# Reading the interface between a minibinder and DSS4

A tryptophan on a short helical stretch is the most distinctive residue of this site on DSS4, a protein from Saccharomyces cerevisiae. The designs modelled against it were variants of an 89-residue helical minibinder.

Target sequence: MSKATCSFEGCHSAVITINDDNIINLPEQVHSEFKLLENRTMRDATPSESNFLVVPDVWDFDNVGVSREIPSSILGDLSDKSDFVFEYGNSSWKIKKCLKYLICADCDKGPIGIICKVQDQTKNEERVLHLLSLRSLQIMGRN

Starting binder: SPKLSEEEAERVLEQLRALVGRWAERAAREGPGAKIDQRKLRRILAILIRRGQRKKKQESAEDMDIEAKFMLNYQWKKLKRELEALEAQ

Predicted complex (target, then binder):
């Protein structure tokens, strides 16, 4: 199993053990819209897409914190982003709103992900999910 | 809120510190193989999670609940790493 670590030199704190079943693909624009940290050595295979990890339980994180504030330019309703959708848990979900940024708790670098409100597209059910950007992190094989 | 979160975090840290202290005393008598009481630790964490869940019904409490959960998880994971480092000695 792979691990994600903080990508900053001198930190490399463990962020999470990657569950491959929870890897999702989102449009490249999600990464740029939220101005997520770019680890230049970690690129997705497809330039038009970006890999994220869905983390449903806070206790699965290792050294992850939240930012206290989100810039007002990012807090808008995302309903007009019709392709901000992903498949997870046998459902299709649309990202409705960003609530918080995720950061490395040890060095405060980031943002490395978002906490977002998502809506099931077939049911009118909403929930909160934590999404880590794999492009913001250093991915290491388990040895 | 940060105020309420800080007071609850202090109590959690004191309970965790006491649990680690009891483990350290046993390790001094029985050697480095002594185990921490995981059932007590889980109970303490469950109480803190439930307090955060009770506040989810308020708009401002939603933000405090998220922040409190992440802070508690971080503090627990840091403590866990410290315990693992002691066992490796």
């Amino acid at each position: 199993m792979s691990k994600a670590t903080c990508s900053f030199e001198g930190c490399h704190s463990a962020v999470i053990t990657i569950n491959d079943d929870n890897i999702i693909n989102l449009p490249e624009q999600v990464h740029s819209e939220f101005k997520l940290l770019e680890n230049r050595t970690m690129r997705d295979a497809t330039p038009s897409e970006s890999n994220f990890l869905v983390v449903p339980d806070v206790w699965d994180f290792d050294n992850v914190g939240v930012s206290r504030e989100i810039p007002s330019s990012i807090l808008g309703d995302l309903s007009d982003k019709s392709d901000f959708v992903f498949e997870y848990g046998n459902s299709s979900w649309k990202i409705k709103k960003c609530l918080k940024y995720l950061i490395c708790a040890d060095c405060d670098k980031g943002p490395i992900g978002i906490i977002c409100k998502v809506q099931d597209q077939t049911k009118n059910e909403e929930r909160v999910l934590h999404l880590l950007s794999l492009r913001s992190l250093q991915i290491m094989g388990r040895n | 809120s940060p105020k309420l979160s800080e007071e609850e975090a202090e109590r959690v840290l004191e309970q965790l510190r006491a649990l680690v202290g009891r483990w350290a005393e046993r390790a001094a008598r029985e050697g480095p193989g002594a185990k921490i009481d995981q059932r007590k630790l889980r109970r303490i964490l469950a109480i803190l999670i439930r307090r955060g869940q009770r506040k989810k019904k308020q708009e401002s409490a939603e933000d405090m609940d998220i922040e409190a959960k992440f802070m508690l998880n971080y503090q627990w994971k840091k403590l866990k790493r410290e315990l693992e480092a002691l066992e490796a000695q």

Structures and the effects of mutations were all inferred by computation, never measured.

In the starting model, L45 and I49 of binder helix 2 rested against that tryptophan, target W59. Binder helix 4 supplied the other contacts. Its F70 nestled among target V58, F61, V64, G65, V66, L102, I115 and H130, while I66 touched target I115 and E67 touched target V66. Binder N73 hydrogen-bonded to the backbone of target V58 and F61. Binder K77 did the same with target W59 and F61, and formed a salt bridge with target D62. Binder Y74 and R81 hydrogen-bonded to target D106 and N63, respectively.

Each variant was made from, and compared with, the best design so far, called the reference. Residues below are the binder's unless marked as the target's.

## Helix 1 and its distance from the site

The R11E/A68T variant was predicted to keep the affinity of the reference. Neither position 11 in helix 1 nor position 68 in helix 4 held a steady target contact, before or after. E67 lost its contact with target V66 at no evident cost, and the starting design remained the reference.

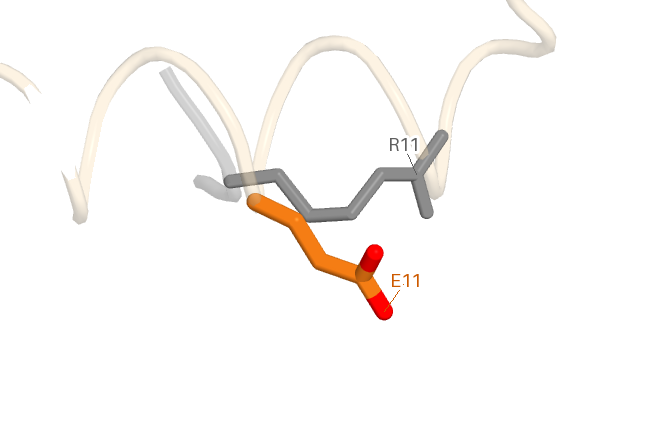
R11E, with the old binder overlaid on the new pose, the old side chain gray and the new orange; target residues, blue in close-ups, are too distant to appear. These views use one predicted model apiece and draw its polar contacts as dashes; the discussion ignores those that don't recur across predictions.

With E10R/R11E, modelled target engagement was comparable to the reference. The two helix 1 positions traded charges without engaging the target. Elsewhere, L48 reached target W59 and R51 paired with target D57, but these additions brought no advantage and the swap was dropped.

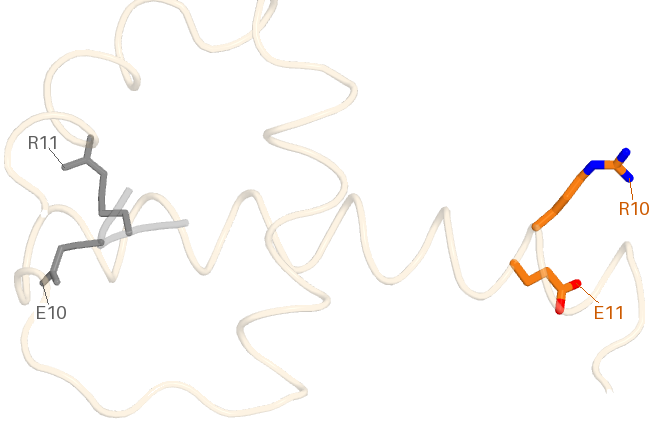
E10R/R11E, with the old binder overlaid on the new pose and no target residue near enough to draw.

## Helix 4 and its neighbours

For I49W/N73M, the computed verdict was destabilizing for binding, and the pair was discarded. The binder could no longer be placed reliably, so its new contacts were unknown. Methionine cannot reproduce the hydrogen bonds from N73 to the target backbone, and a tryptophan at 49 might have crowded target W59. Either could have been responsible.

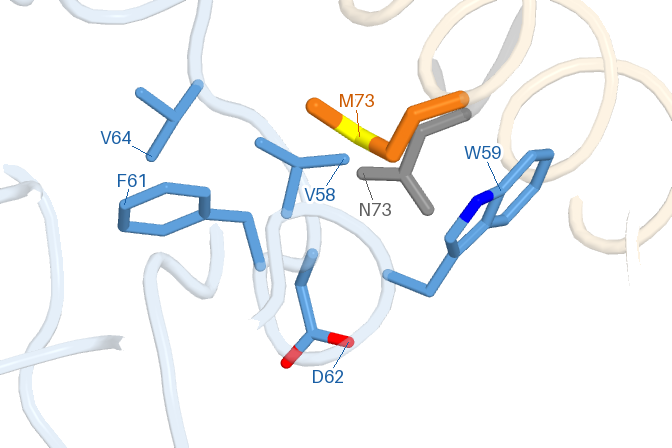
N73M, shown with target V58, W59, F61, D62 and V64.

Benchmarked against the reference, F70I/K77M ranked lower for predicted binding and was also set aside. Its pose was uncertain. Isoleucine probably filled the largely hydrophobic pocket less well than the phenylalanine ring, while methionine lacked the charged amine that had joined K77 to the target backbone and target D62. The two effects could not be separated.

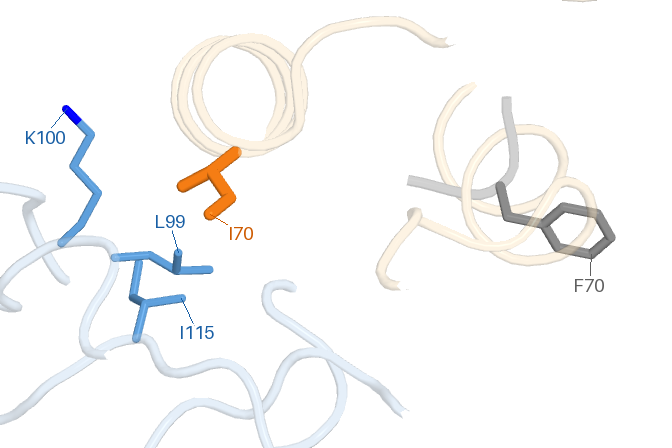
F70I, with the old binder overlaid on the new pose and target L99, K100 and I115 drawn.

The E67H/K69M variant was predicted to gain a little affinity and became the reference. H67 preserved the contact with target V66, added one with target R68 and hydrogen-bonded to target K100. Where K69 had grazed target V58, M69 grazed both target V58 and W59. The larger contact change was at 67, though that did not establish which mutation helped.

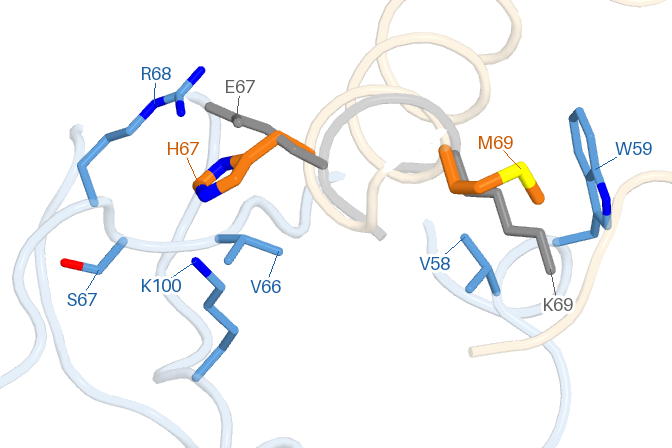
E67H/K69M, shown with target V58, W59, V66, S67, R68 and K100.

With R17K/A27R/D63G/M69K, modelled engagement improved greatly, and all four mutations were carried forward. The restored K69 now lay against target W59, and R27 in helix 1 brushed target R68. Positions 17 and 63 had no steady contacts before or after. Elsewhere, Q58 and A61 of helix 3 settled onto target W59, and loop residue P32 met target R68 as H67 left it. Glycine at 63 may have let helix 3 shift, but no mutation was tested alone.

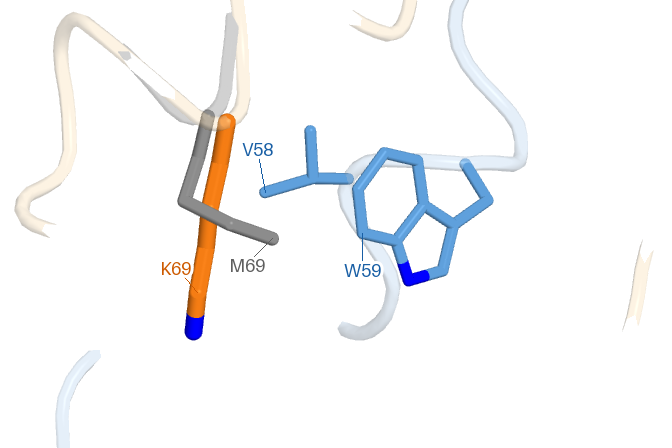
M69K, shown with target V58 and W59.

## Around target K100 and toward the binder's ends

For H67E, the computed verdict was neutral for binding, so H67 stayed. Glutamate kept the packing against target V66 and K100, and replaced a hydrogen bond with salt bridges to target R68 and K100. P32 also gained a backbone hydrogen bond to target R68. These gains may have been offset, since R27 brought its positive charge close to that arginine and I66 lost touch with target I115.

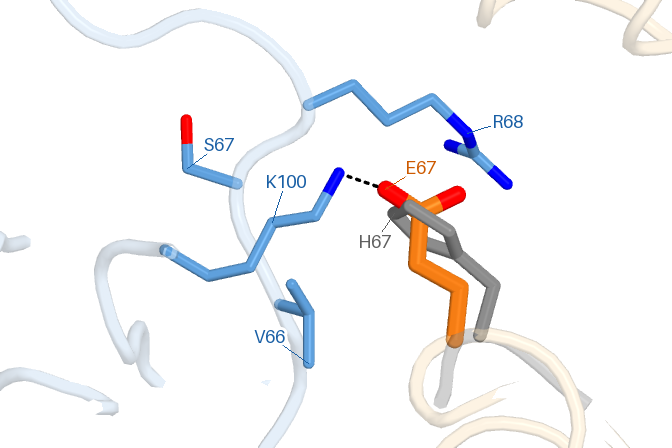
H67E, shown with target V66, S67, R68 and K100.

Against the reference, R51H/Q58L/H67E/K77R ranked far lower for predicted binding and was discarded. No dependable pose emerged. H67E alone had been neutral and R51 had lacked a steady contact, which left suspicion mainly on Q58L, beside target W59, and K77R. Arginine retains lysine's charge, but its broad, flat end may not have fitted the same backbone oxygens.

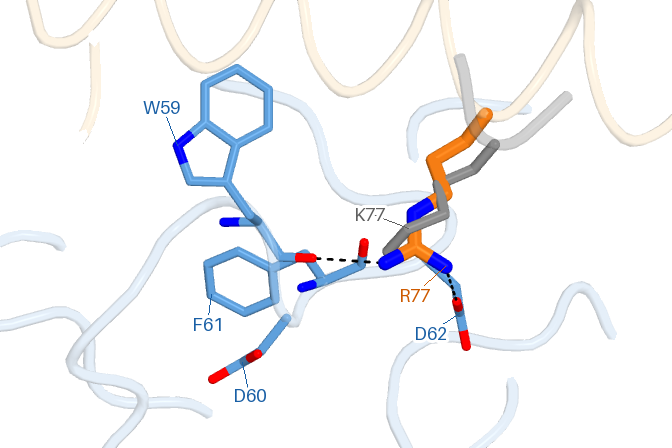
K77R, shown with target W59, D60, F61 and D62.

The P2R/H67E variant was predicted to gain slightly in affinity and became the reference. E67 still lay against target V66 and K100, with a salt bridge to that lysine replacing histidine's hydrogen bond. Because H67E alone had been neutral, the small gain seemed to require P2R. Position 2, in a loop, had no steady contact in either form, so the contacts did not explain it.

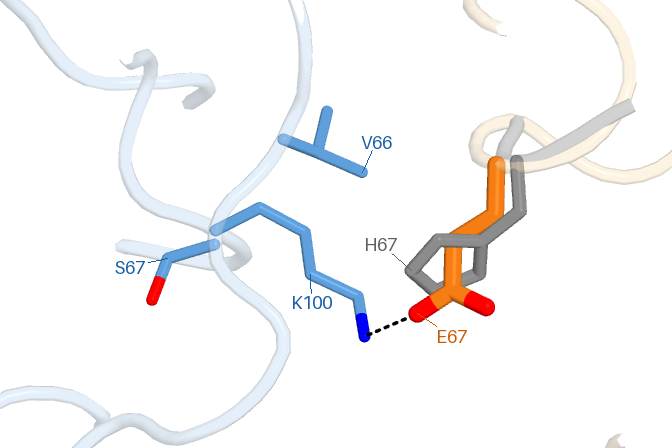
H67E in the P2R/H67E variant, shown with target V66, S67 and K100.

With I66E, modelled engagement was comparable to the reference, and isoleucine was retained. This helix 4 position exchanged packing against target K100 for a hydrogen bond to target H130. Meanwhile, E67 switched its salt bridge from target K100 to target R68, and F70 and Y74 lost some packing. The gains and losses apparently balanced.

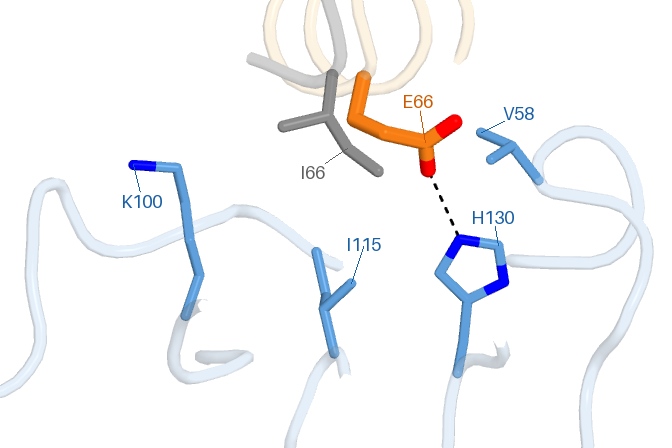
I66E, shown with target V58, K100, I115 and H130.

For L86E, the computed verdict was slightly stabilizing for binding, and the mutation was kept. Neither residue made a steady target contact from this position near the end of helix 4. Glutamate generally suits an exposed helix surface, but the interface offered no explanation.

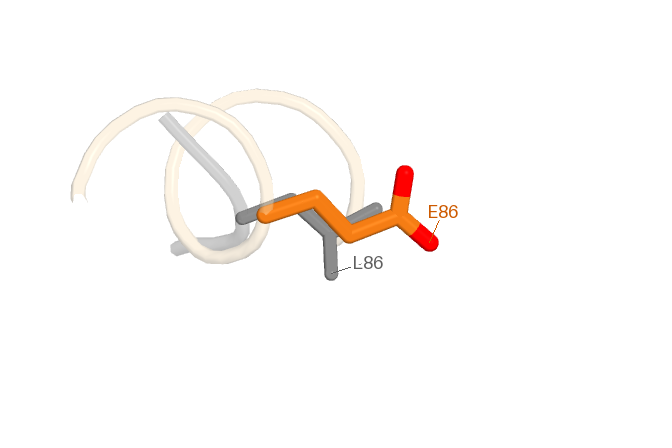
L86E, with no target residue near enough to draw.

## Helices 3 and 4 around target W59

Compared with the reference, R27S/Q58L ranked lower for predicted binding and was not kept. S27 only skimmed target R68, as arginine had, and L58 still touched target W59. However, A61 and K69 lost their contacts with that tryptophan as K55 moved onto it, and binder E59 approached the like-charged target D57. This rearrangement may have outweighed a new backbone hydrogen bond from P32 to target R68.

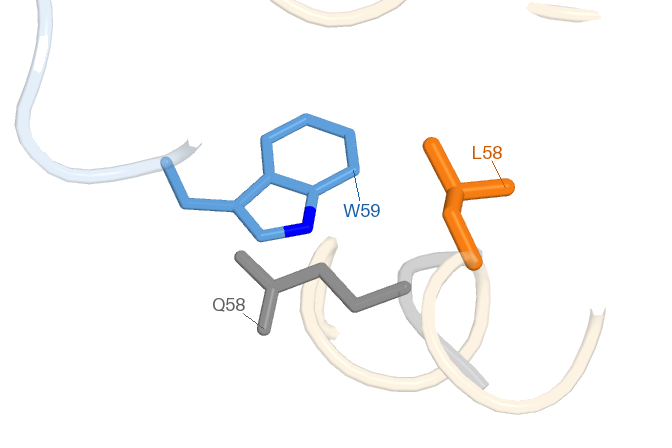
Q58L in the R27S/Q58L variant, shown with target W59.

The R11E/K35E/K55S/Q58K variant was predicted to lose affinity, leaving the reference unchanged. K58 stayed against target W59 and added a salt bridge to target D57, while the other mutated positions remained without steady contacts. K57 also reached target W59, but R27 drew near the positive target K100 and Y74 lost packing against target D106. Whichever mutation caused the decline, the new salt bridge did not make up for it.

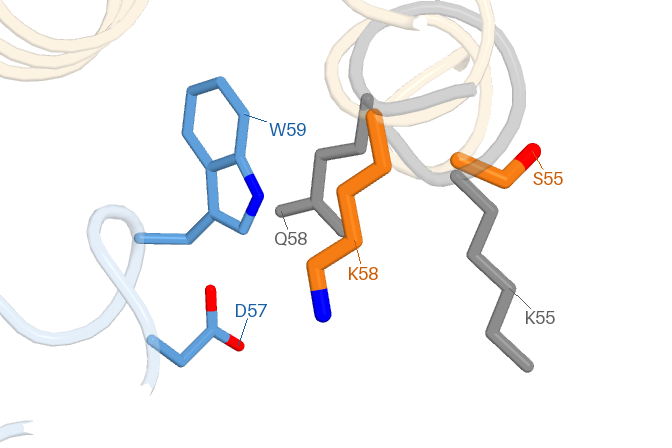
Q58K and K55S, shown with target D57 and W59.

With E67Y/N73Y, modelled engagement fell sharply, and the pair was rejected. The binder had no reliable placement. Tyrosine at 67 could not maintain the salt bridge to target K100, and at 73 it was probably too bulky to hydrogen-bond to the target backbone as asparagine had. Both variants that replaced N73 fared poorly, although each carried another mutation.

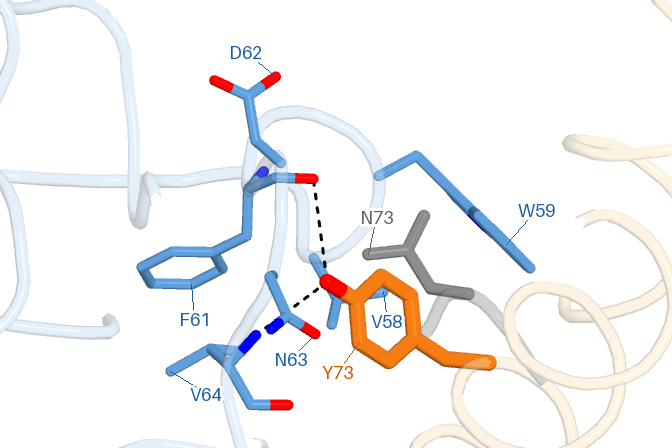
N73Y, shown with target V58, W59, F61, D62, N63 and V64.

For E67D/K77E, the computed verdict was strongly destabilizing for binding, and the reference stood. The pose was again too uncertain to read. Glutamate at 77 could not donate lysine's hydrogen bonds and would be expected to repel target D62. The shorter aspartate at 67 might also have struggled to reach target K100.

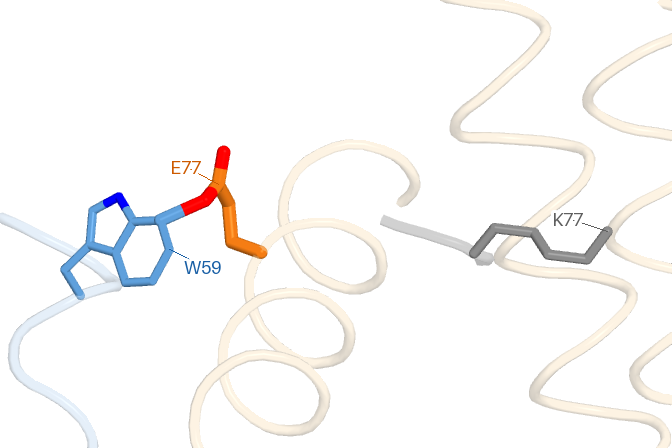
K77E, with the old binder overlaid on the new pose and target W59 drawn.

Benchmarked against the reference, Q58L alone ranked lower for predicted binding, so glutamine stayed. Leucine still touched target W59, but A61 and K69 again left that ring, and N73 lost its hydrogen bond to the backbone of target V58. New contacts from K55 to target W59 and D60 did not compensate. Q58L was thus sufficient for a loss, probably because it altered how its neighbours sat around the tryptophan.

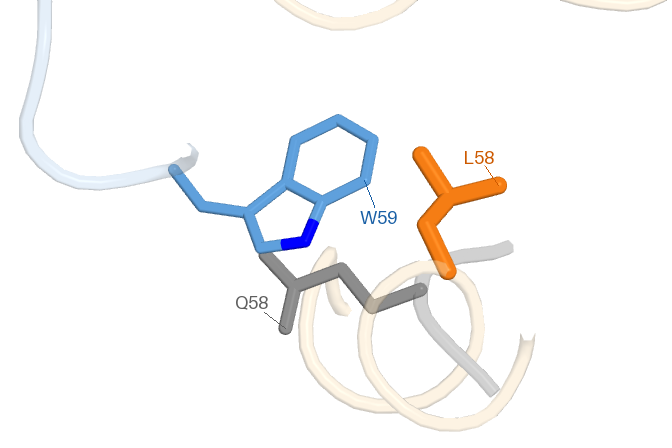
Q58L, shown with target W59.

The K55S/K57F variant was predicted to gain affinity and became the reference. Where K57 in helix 3 had only grazed target W59, F57 packed against it, while position 55 still had no steady contact. E62 gained a hydrogen bond to the same tryptophan, and P32 gained a backbone hydrogen bond to target R68. Contact between the aromatic rings was a plausible cause, although K57F was never tested without K55S.

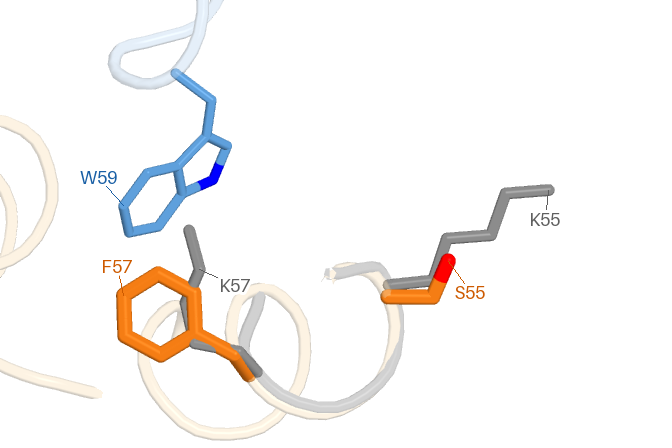
K57F and K55S, shown with target W59.

## The whole interface

That variant was the best design overall, with a confidently modelled interface and far better predicted binding than the start. It carried P2R/R17K/A27R/K55S/K57F/D63G/L86E, positions 67 and 69 having returned to their original residues.

Final binder: SRKLSEEEAERVLEQLKALVGRWAERRAREGPGAKIDQRKLRRILAILIRRGQRSKFQESAEGMDIEAKFMLNYQWKKLKRELEAEEAQ

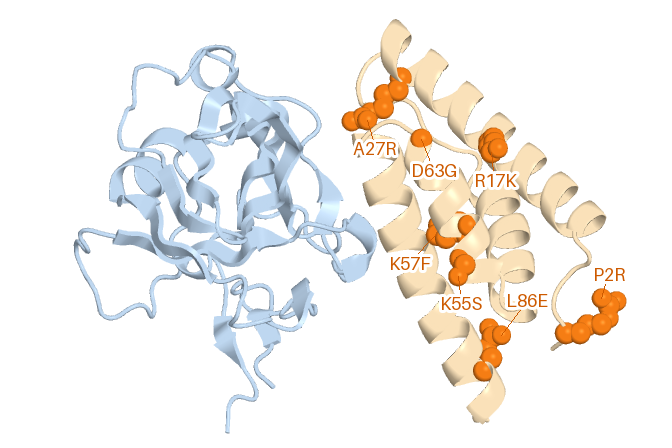
The final complex, with the target pale blue, the binder pale orange and the side chains that differ from the start as orange spheres.

The predictions favored a binder anchored by helix 4, with a large aromatic side chain, F70, in the hydrophobic pocket and two hydrogen-bond donors, N73 and K77, on the target backbone. Every variant that altered one of these three lost its reliable pose, even with arginine at 77, though none was changed alone. Y74 and R81 supplied further hydrogen bonds and were never varied. Near target K100 there was more latitude: position 66 accepted isoleucine or glutamate, and 67 accepted glutamate or histidine.

The predictions also favored surrounding target W59 with mixed chemistry: aromatic F57, polar Q58, small A61, hydrogen-bonding E62 and the long side chain of K69. Loop residue P32 added a hold on target R68. They argued against leucine at 58 and, less certainly, against lysine there or bringing like charges together across the interface. An added salt bridge or a greasier side chain did not by itself ensure better predicted binding, so each was best judged alongside the contacts lost around it.